The target is PARP from Rotaria magnacalcarata, possibly a single domain of it.

Target sequence: MPRTECRYGKHCWRLDDDHWQKYNHNGRLSQKIVYLFHGTRCSSADSILAHGLNPSTEGRLGPGIYLTTRKAARWVAEHRGNGEMWCVFEVEVDLGHEKVLDGEQDDKRGTWRHEGFHSCRTTHPTWDNVTPKPFPEWCVCNAANCKIVGMVQSGHIVRPGFVHNFNKQIAVASN

Starting minibinder sequence: DDEIDIRFEHDYSDPSKLGPIIRQLQRILLQLQRALARATDPRVRAALRRLIRDVQSLIQYAQRRLRRER

Co-folded model of the target and the binder:
Amino acid sequence: MPRTECRYGKHCWRLDDDHWQKYNHNGRLSQKIVYLFHGTRCSSADSILAHGLNPSTEGRLGPGIYLTTRKAARWVAEHRGNGEMWCVFEVEVDLGHEKVLDGEQDDKRGTWRHEGFHSCRTTHPTWDNVTPKPFPEWCVCNAANCKIVGMVQSGHIVRPGFVHNFNKQIAVASN
Amino acid sequence: DDEIDIRFEHDYSDPSKLGPIIRQLQRILLQLQRALARATDPRVRAALRRLIRDVQSLIQYAQRRLRRER
């Protein structure tokens, strides 16, 4: 017996379980389709564009794909670039059943994935020398729930020693 | 320090900026290729090759985006 399609389909904003149980949403399972961001070094960009994100084996919320807001991803990308080129990707994420953690409780950070949740969200504390303030972080277990929309930003941070050595090498070149 | 390239950042979200971004990246690529042709230090050569590869990838990405926006 097919359920009636919700008029908003995959873009439905309703949050109540009763509604989602009552109506089909064009294959979407929950309200938790969101757009989040991943910052990394550009040497990873071709792989990410071709094959998607690979789950990290480590992280504050355990193994998975780590995502955040655009602004925080920019801070993280710049840090991960470490003086080389960095980039920020926009990611369409089906969060499914999301576990929300208040604060930094270690035990629950290791167990949420075994309790039927597909994603986890918490507040990452200020990352000393990387971010100016705390920022939200999401961990998503399954890469199939993350689709790369595209690269939204890239950049290069100044490396004081590299430019100097590069200029000296050019100046010494013969003929 | 006195040779510091302050920073360049490109925002691919605005399609009207993709043409200018491609042109800037192409100029950077040419400069890097010329530098590689003259470089002898293996560390400098390796760093230049990494930069060239990354710039080429960004050019290709921006070109694909520009085609999709037409």
């Amino acid at each position: 017996m097919p359920r009636t399609e919700c008029r908003y389909g995959k873009h439905c904003w309703r949050l109540d379980d009763d509604h989602w149980q009552k109506y089909n949403h064009n294959g979407r399972l929950s309200q938790k389709i969101v757009y989040l961001f991943h910052g990394t070094r550009c040497s990873s960009a071709d792989s990410i564009l071709a094959h998607g994100l690979n789950p990290s084996t480590e992280g504050r919320l355990g193994p998975g794909i780590y995502l955040t807001t655009r602004k925080a991803a920019r801070w993280v990308a710049e840090h991960r670039g470490n003086g080389e080129m960095w980039c920020v990707f926009e990611v369409e994420v089906d969060l499914g059943h999301e576990k929300v953690l208040d604060g930094e409780q270690d035990d629950k950070r290791g167990t949420w994935r075994h309790e039927g949740f597909h994603s986890c969200r918490t507040t990452h504390p200020t990352w000393d020398n990387v971010t100016p303030k705390p920022f939200p972080e999401w961990c998503v277990c399954n890469a199939a729930n993350c689709k790369i929309v595209g690269m939204v930003q890239s950049g290069h941070i100044v490396r004081p020693g590299f430019v100097h050595n590069f200029n000296k090498q050019i100046a010494v070149a013969s003929n | 320090d006195d040779e510091i390239d302050i920073r360049f950042e490109h925002d691919y979200s605005d399609p009207s900026k993709l043409g200018p971004i491609i042109r800037q990246l192409q100029r950077i690529l040419l400069q890097l290729q010329r530098a590689l042709a003259r470089a002898t230090d293996p560390r400098v050569r390796a760093a230049l090759r990494r930069l060239i590869r990354d710039v080429q990838s960004l050019i290709q990405y921006a070109q694909r985006r520009l085609r999709r926006e037409r």

All structures and binding outcomes described here come from computation, and none has been measured.

Q: What does Tyr12Gln do to the starting binder?

A: Predicted affinity falls sharply. In a binder loop, Tyr12 lies along the target strand from Met151 to Ser154, hydrogen-bonding to Ser154 and, backbone to backbone, to Val152. With glutamine, the binder cannot be placed reliably. Glutamine can also form hydrogen bonds, so the broad aromatic surface is probably what it fails to replace.

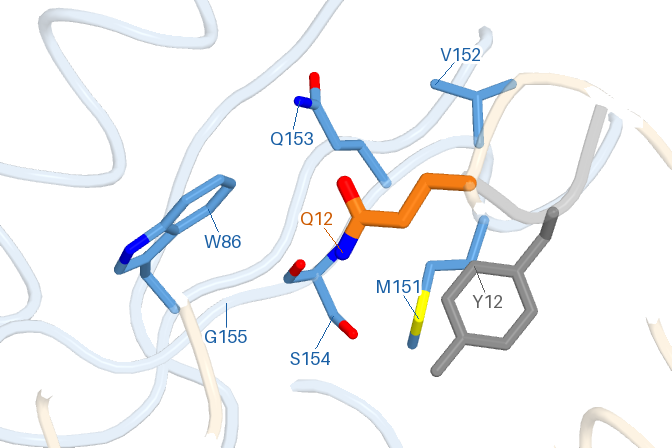
Tyr12Gln beside target Met151 to Ser154, with the old side chain gray, the new one orange and target residues blue. These views use one predicted model apiece and draw its polar contacts as dashes; the discussion ignores those that don't recur across predictions.

Q: How does Asp11His compare with the starting design?

A: It is computed to be strongly unfavorable. Asp11, on the binder's strand, forms a salt bridge with target Arg70, and the histidine mutant has no dependable bound position. Histidine lacks the negative charge that this pairing likely requires. The start remains the running best.

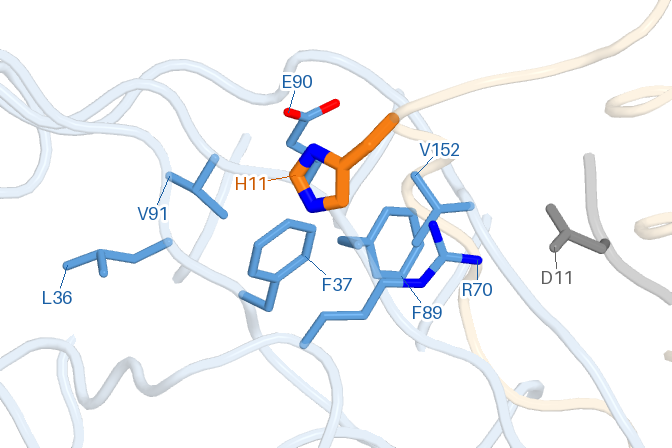
Asp11His with target Arg70 and Val152.

Q: What happens with Asp5Pro/Ala35Lys?

A: Predicted affinity rises, and both mutations are carried forward. Binder loop residue 5 only grazes target Val158, before and after. In the binder's first helix, Ala35 rests against target Phe166, whereas lysine finds no stable partner. These contacts do not explain the gain. Proline may stiffen the loop, but neither mutation is tested alone.

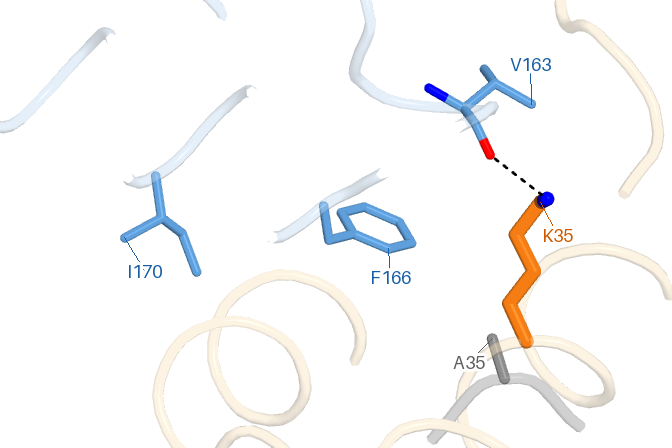
Ala35Lys near target Val163, Phe166 and Ile170.

Q: How does the running best respond to Glu9Asp/Leu51Met/Asp54Gln/Arg64Gln?

A: Its predicted affinity falls, so the set is dropped. On the binder's strand, Asp9 keeps the salt bridge to target Arg74 and the hydrogen bond to Gln153, but lacks glutamate's packing against Arg74 and Trp86.

In the binder's second helix, Met51 still meets target Met85 and trades Phe162 for His156. Gln54 removes a like-charge encounter with target Glu84 but gives up close contact with Cys42 and Met85, and Gln64 loses a faint touch on Leu49. Binder Leu58 also leaves Met85. Looser packing overall is a plausible cause.

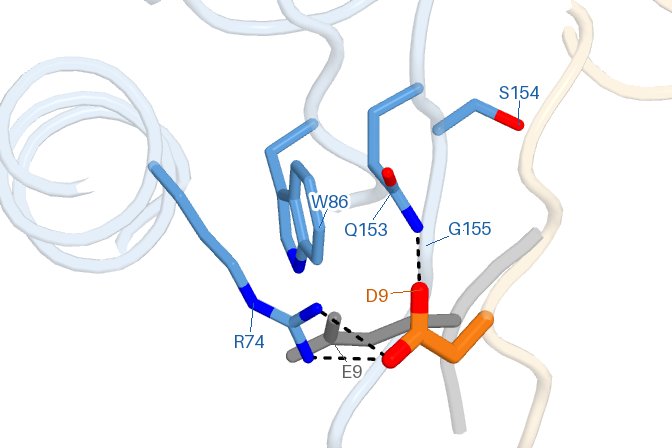
Glu9Asp with target Arg74, Trp86 and Gln153.

Q: What is the effect of Ala47Arg, in the binder's second helix?

A: The mutation is computed to be favorable and joins the running best. Alanine has no lasting contact with the target, while the long arginine reaches the backbone of target Gly83 and hydrogen-bonds to it. The binder also repositions, and its Ile6 gains a backbone hydrogen bond to target His156. Either bond could contribute.

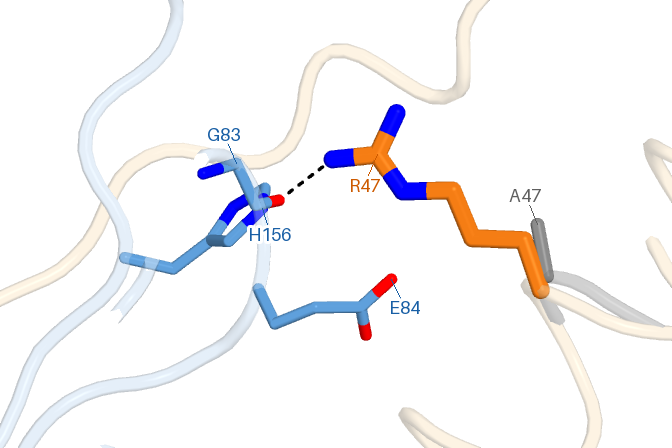
Ala47Arg with target Gly83, Glu84 and His156.

Q: And Pro5Arg/Leu58Lys?

A: Predicted affinity falls steeply, and the pair is discarded. Binder Pro5, by now resting on target Phe166, becomes an arginine with no settled contact. Lys58 retains leucine's target neighbors, Cys42, Met85, Met151 and Ser154, although the binder moves. Burying a charge in this largely nonpolar patch is probably costly, but losing the proline may matter too.

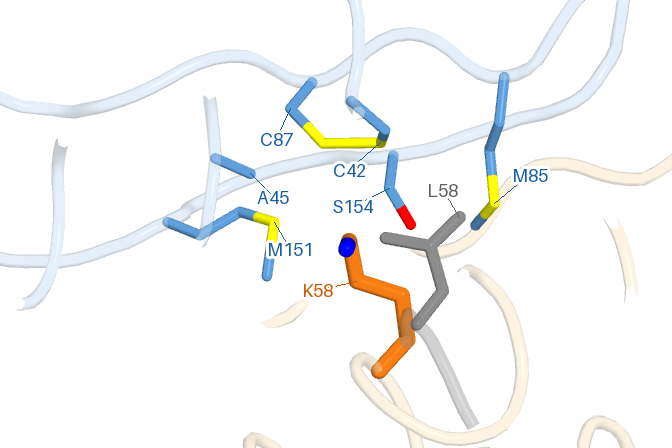
Leu58Lys among target Cys42, Met85, Met151 and Ser154.

Q: What does Glu9Pro do in the binder's strand?

A: It is computed to be highly unfavorable, leaving no trustworthy model of the complex. Glu9 lies against target Arg74, Trp86 and Ile157, with a salt bridge to Arg74 and a hydrogen bond to Gln153. Proline offers neither charge nor reach, and its ring probably distorts the strand where it pairs with the target.

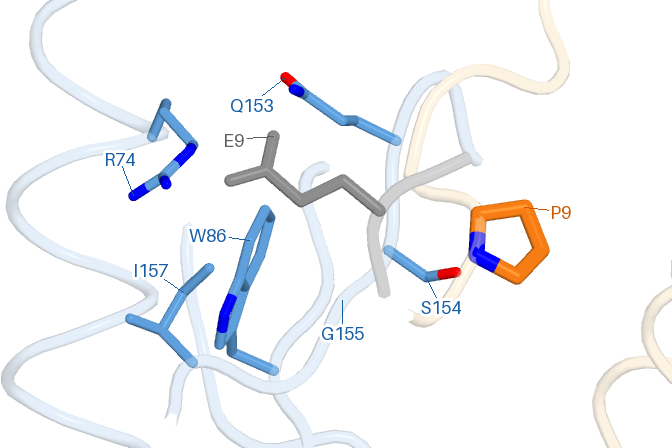
Glu9Pro with target Arg74, Trp86, Gln153 and Ile157.

Q: How does Ser57Phe fare in the second helix?

A: Predicted affinity rises, making this mutant the running best. Serine hydrogen-bonds to target Asp46. Phenylalanine gives up that bond and, as the binder adjusts its position, spreads over target Cys42, Ala45, Asp46, Leu49 and Met151. This mostly hydrophobic surface seems to reward a nonpolar side chain more than a small polar one.

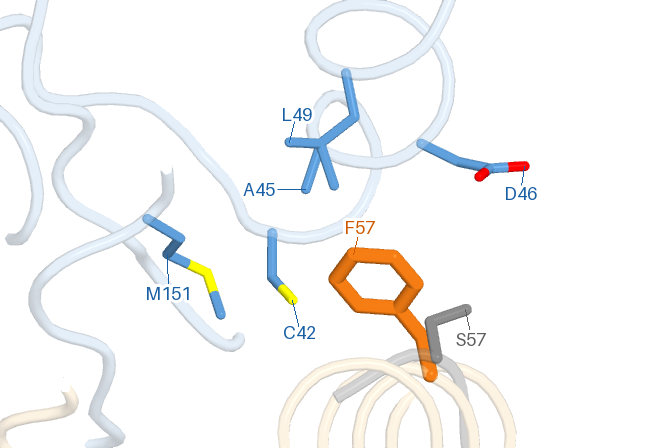
Ser57Phe against target Cys42, Ala45, Asp46, Leu49 and Met151.

Q: What about Asp54Ile, a turn earlier in that helix?

A: Predicted affinity falls, and the running best keeps its aspartate. Both side chains touch target Cys42 and Met85, but their neighbors suffer: binder Phe57 and Leu58 lose Cys42, and Leu58 also loses Met85. In this setting, the branched isoleucine may disturb how the helix sits.

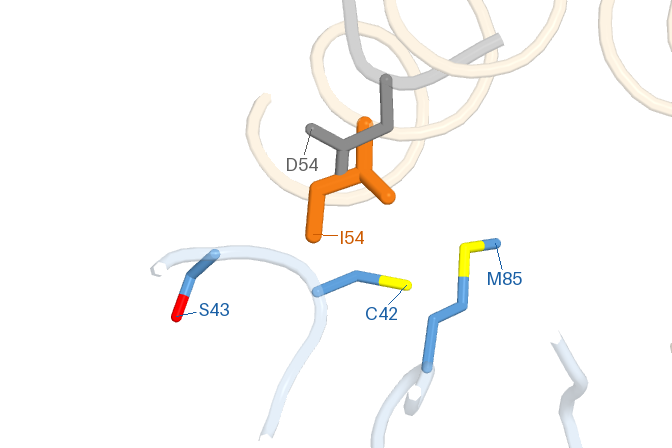
Asp54Ile with target Cys42, Ser43 and Met85.

Q: What comes of His10Phe?

A: Predicted affinity is essentially unchanged, and histidine stays. Either residue joins the binder's strand to target Ser154 by a backbone-to-backbone hydrogen bond. Since that bond does not involve the side chain, exchanging these rings probably matters little.

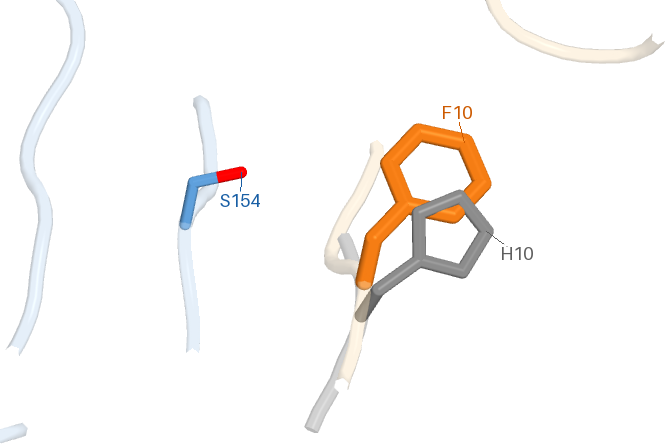
His10Phe beside target Ser154.

Q: How does Arg7Glu/Ser13Thr/Leu51Glu/Asp54Ile compare with the running best?

A: The combination is computed to be favorable, and all four mutations are kept. In the binder's loops, Arg7 only skims target His156 and Val158, whereas Glu7 settles against Val158 and forms a salt bridge with Arg159. Thr13 exchanges serine's hydrogen bond to target Arg70 for contact with Val152. In the helix, Glu51 keeps target Met85 but loses His156, and Ile54 keeps Cys42 and Met85.

Elsewhere, binder Pro5 gains Val158, Arg47 loses its bond to Gly83, and Phe57 and Leu58 leave Cys42. The new charge pair is an appealing but untested explanation. Asp54Ile alone lowers predicted affinity, so its companions apparently offset or alter its effect.

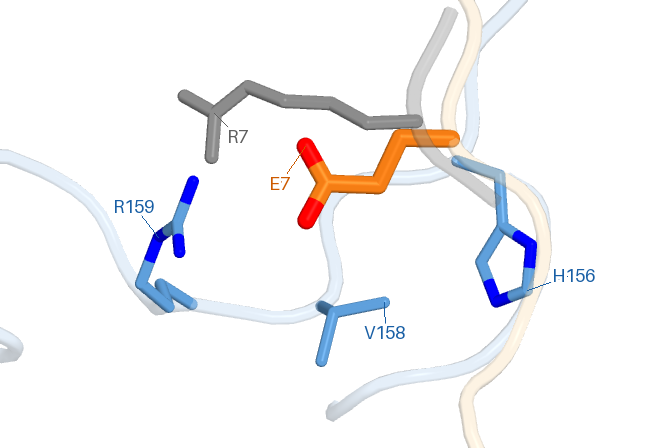
Arg7Glu with target His156, Val158 and Arg159.

Q: What does Asp11Phe do to this running best?

A: Predicted affinity falls a long way, and the binder's placement becomes uncertain. Like histidine, phenylalanine cannot reproduce aspartate's salt bridge to target Arg70. Both results suggest a need for a small acidic residue, though they do not separate lost charge from added bulk.

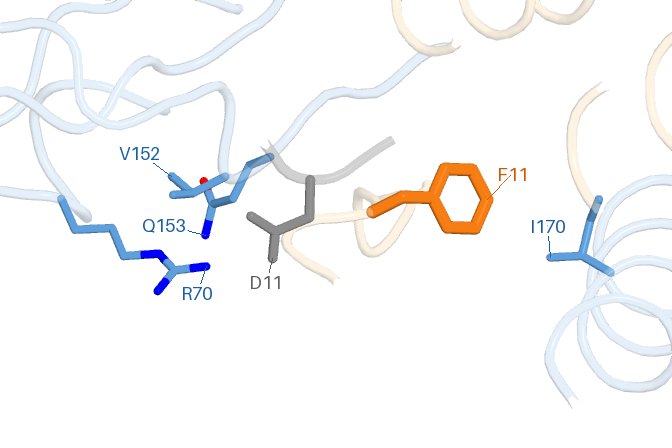
Asp11Phe near target Arg70, Val152 and Gln153.

Q: What is the outcome of Arg50Glu, in the second helix?

A: It is computed to be about neutral and is not adopted. Arginine only brushes target Glu84, and glutamate only brushes Ser43, which binder Ile54 now contacts as well. The position appears too peripheral in this design for a charge reversal to count.

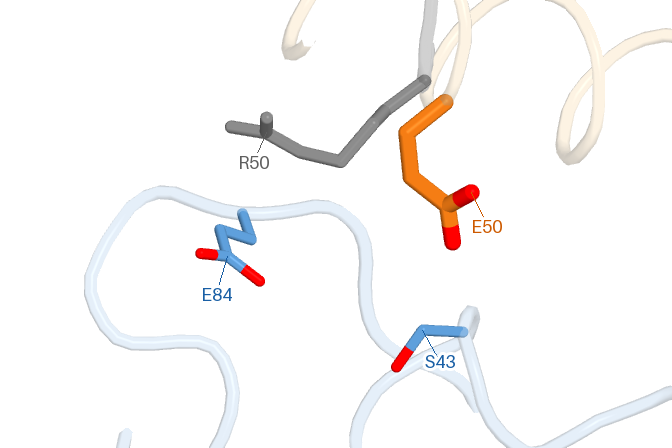
Arg50Glu near target Ser43 and Glu84.

Q: How does the binder respond to Tyr12Arg?

A: Predicted affinity falls heavily, with no convincing bound arrangement. Tyrosine's packing along target Met151 to Ser154 and its hydrogen bonds to Val152 and Ser154 seem hard to replace. Arginine, like glutamine, is flexible and polar, which again points to the importance of the ring.

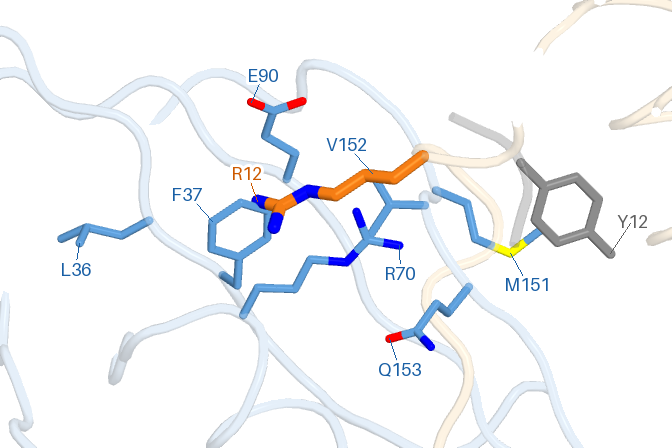
Tyr12Arg with target Arg70, Met151, Val152 and Gln153.

Q: What follows from Phe8Arg/Glu9Arg/Glu51Asp/Leu58Pro?

A: The set is computed to be very unfavorable, and no reliable complex emerges. In the running best, binder Phe8 covers target Met85 and Ser154 to His156, pairing backbones with His156, while Glu9 pairs with Arg74. Binder Glu51 touches target Met85, and Leu58 touches Met151 and Ser154. Arginines would replace a hydrophobic ring and set like charges together, aspartate shortens the reach at 51, and proline tends to break helices. The loss cannot be assigned to any one of them.

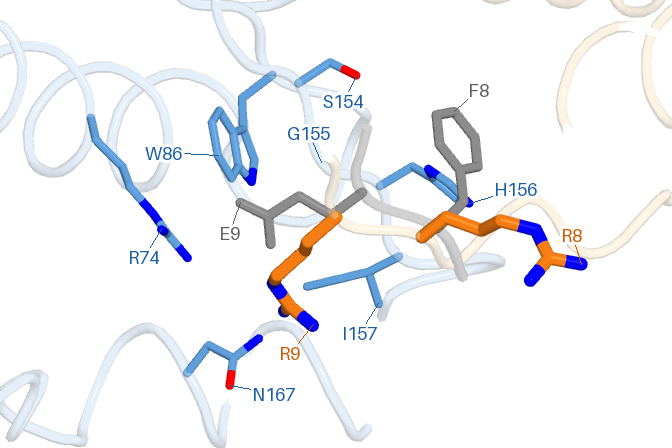
Phe8Arg/Glu9Arg with target Arg74, Trp86 and Ser154 to His156.

Q: What does Phe57Ile do?

A: Predicted affinity holds about level, and phenylalanine is retained. Of the ring's target partners, Ala45, Asp46, Leu49 and Met151, isoleucine keeps only Asp46, while binder Tyr61 gains contact with target Gly150. That gain may compensate. The position apparently accepts a smaller hydrophobic side chain and does not need an aromatic one.

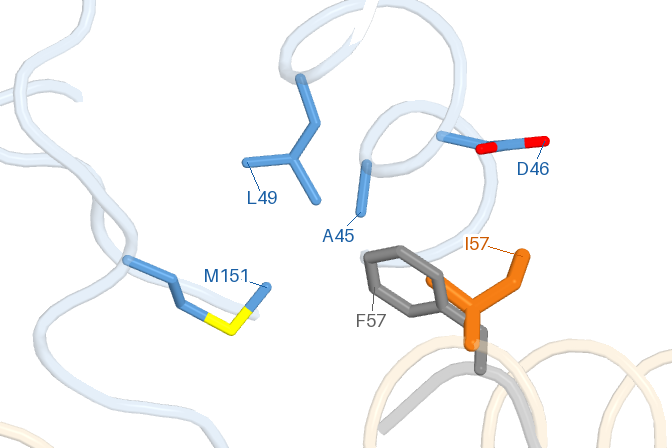
Phe57Ile with target Ala45, Asp46, Leu49 and Met151.

Q: How does Pro5Glu/Phe8His/Glu9Ala/Arg65Leu fare?

A: Predicted affinity falls markedly, so the set is rejected. Binder Glu5 loses proline's contact with target Val158, and His8 keeps none of phenylalanine's interactions. Ala9 touches target Trp86 and Gln153 but forms no salt bridge with Arg74. In the second helix, Leu65 loses arginine's light contact with target Met151.

The binder slides, its Ile6, Glu7 and Glu51 letting go of target His156, Val158 and Met85 respectively. New contacts from binder Ile54 to Ser43 and Leu58 to Met85 seem too little to make up for a loosened strand.

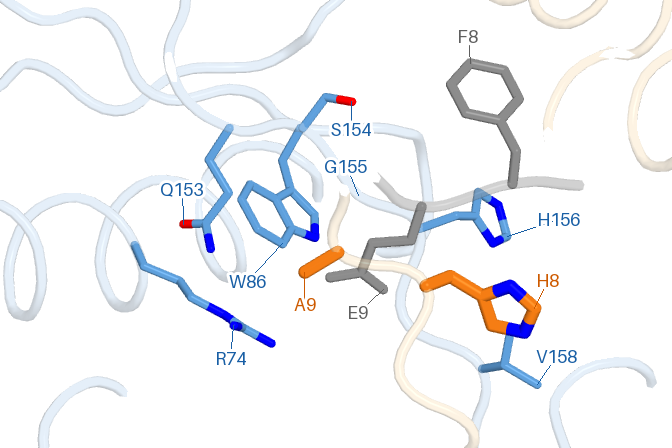
Phe8His/Glu9Ala with target Arg74, Trp86, Gln153 and His156.

The best design overall carries Asp5Pro/Arg7Glu/Ser13Thr/Ala35Lys/Ala47Arg/Leu51Glu/Asp54Ile/Ser57Phe. Its interface is modelled with confidence, and its predicted affinity is far above that of the start.

Final sequence: DDEIPIEFEHDYTDPSKLGPIIRQLQRILLQLQRKLARATDPRVRARLRREIRIVQFLIQYAQRRLRRER

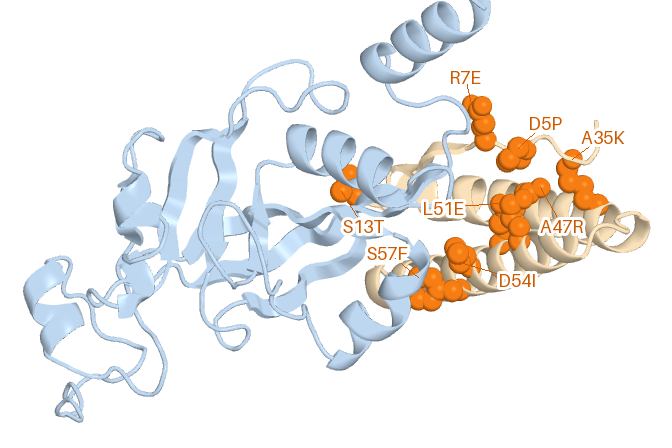
The final complex, with the target pale blue, the binder pale orange and side chains that differ from the start as orange spheres.

Against this target, the predictions favor a binder strand that pairs its backbone with the target's Val152 to His156 stretch. The clearest side-chain preferences are binder Tyr12 along target Met151 to Ser154, Asp11 facing Arg70, and Glu9 facing Arg74 and Trp86. Binder Phe8 over target Met85, Glu7 near Arg159 and Pro5 by Val158 also belong to the favored design, though their evidence comes from combined mutations.

On the second helix, the predictions favor a hydrophobic residue at 57, either phenylalanine or isoleucine, with binder Leu58 and Tyr61 lying against target Met151. Arginine is favored over alanine at 47, although its bond to target Gly83 does not persist. Binder position 54 appears to depend on context, while 10 and 50 tolerate the substitutions tried.

The predictions argue against flexible polar residues at binder position 12, bulky rings in place of the acid at 11, and proline at 9. Less directly, they also caution against replacing Phe8 or putting a charge or a proline at 58.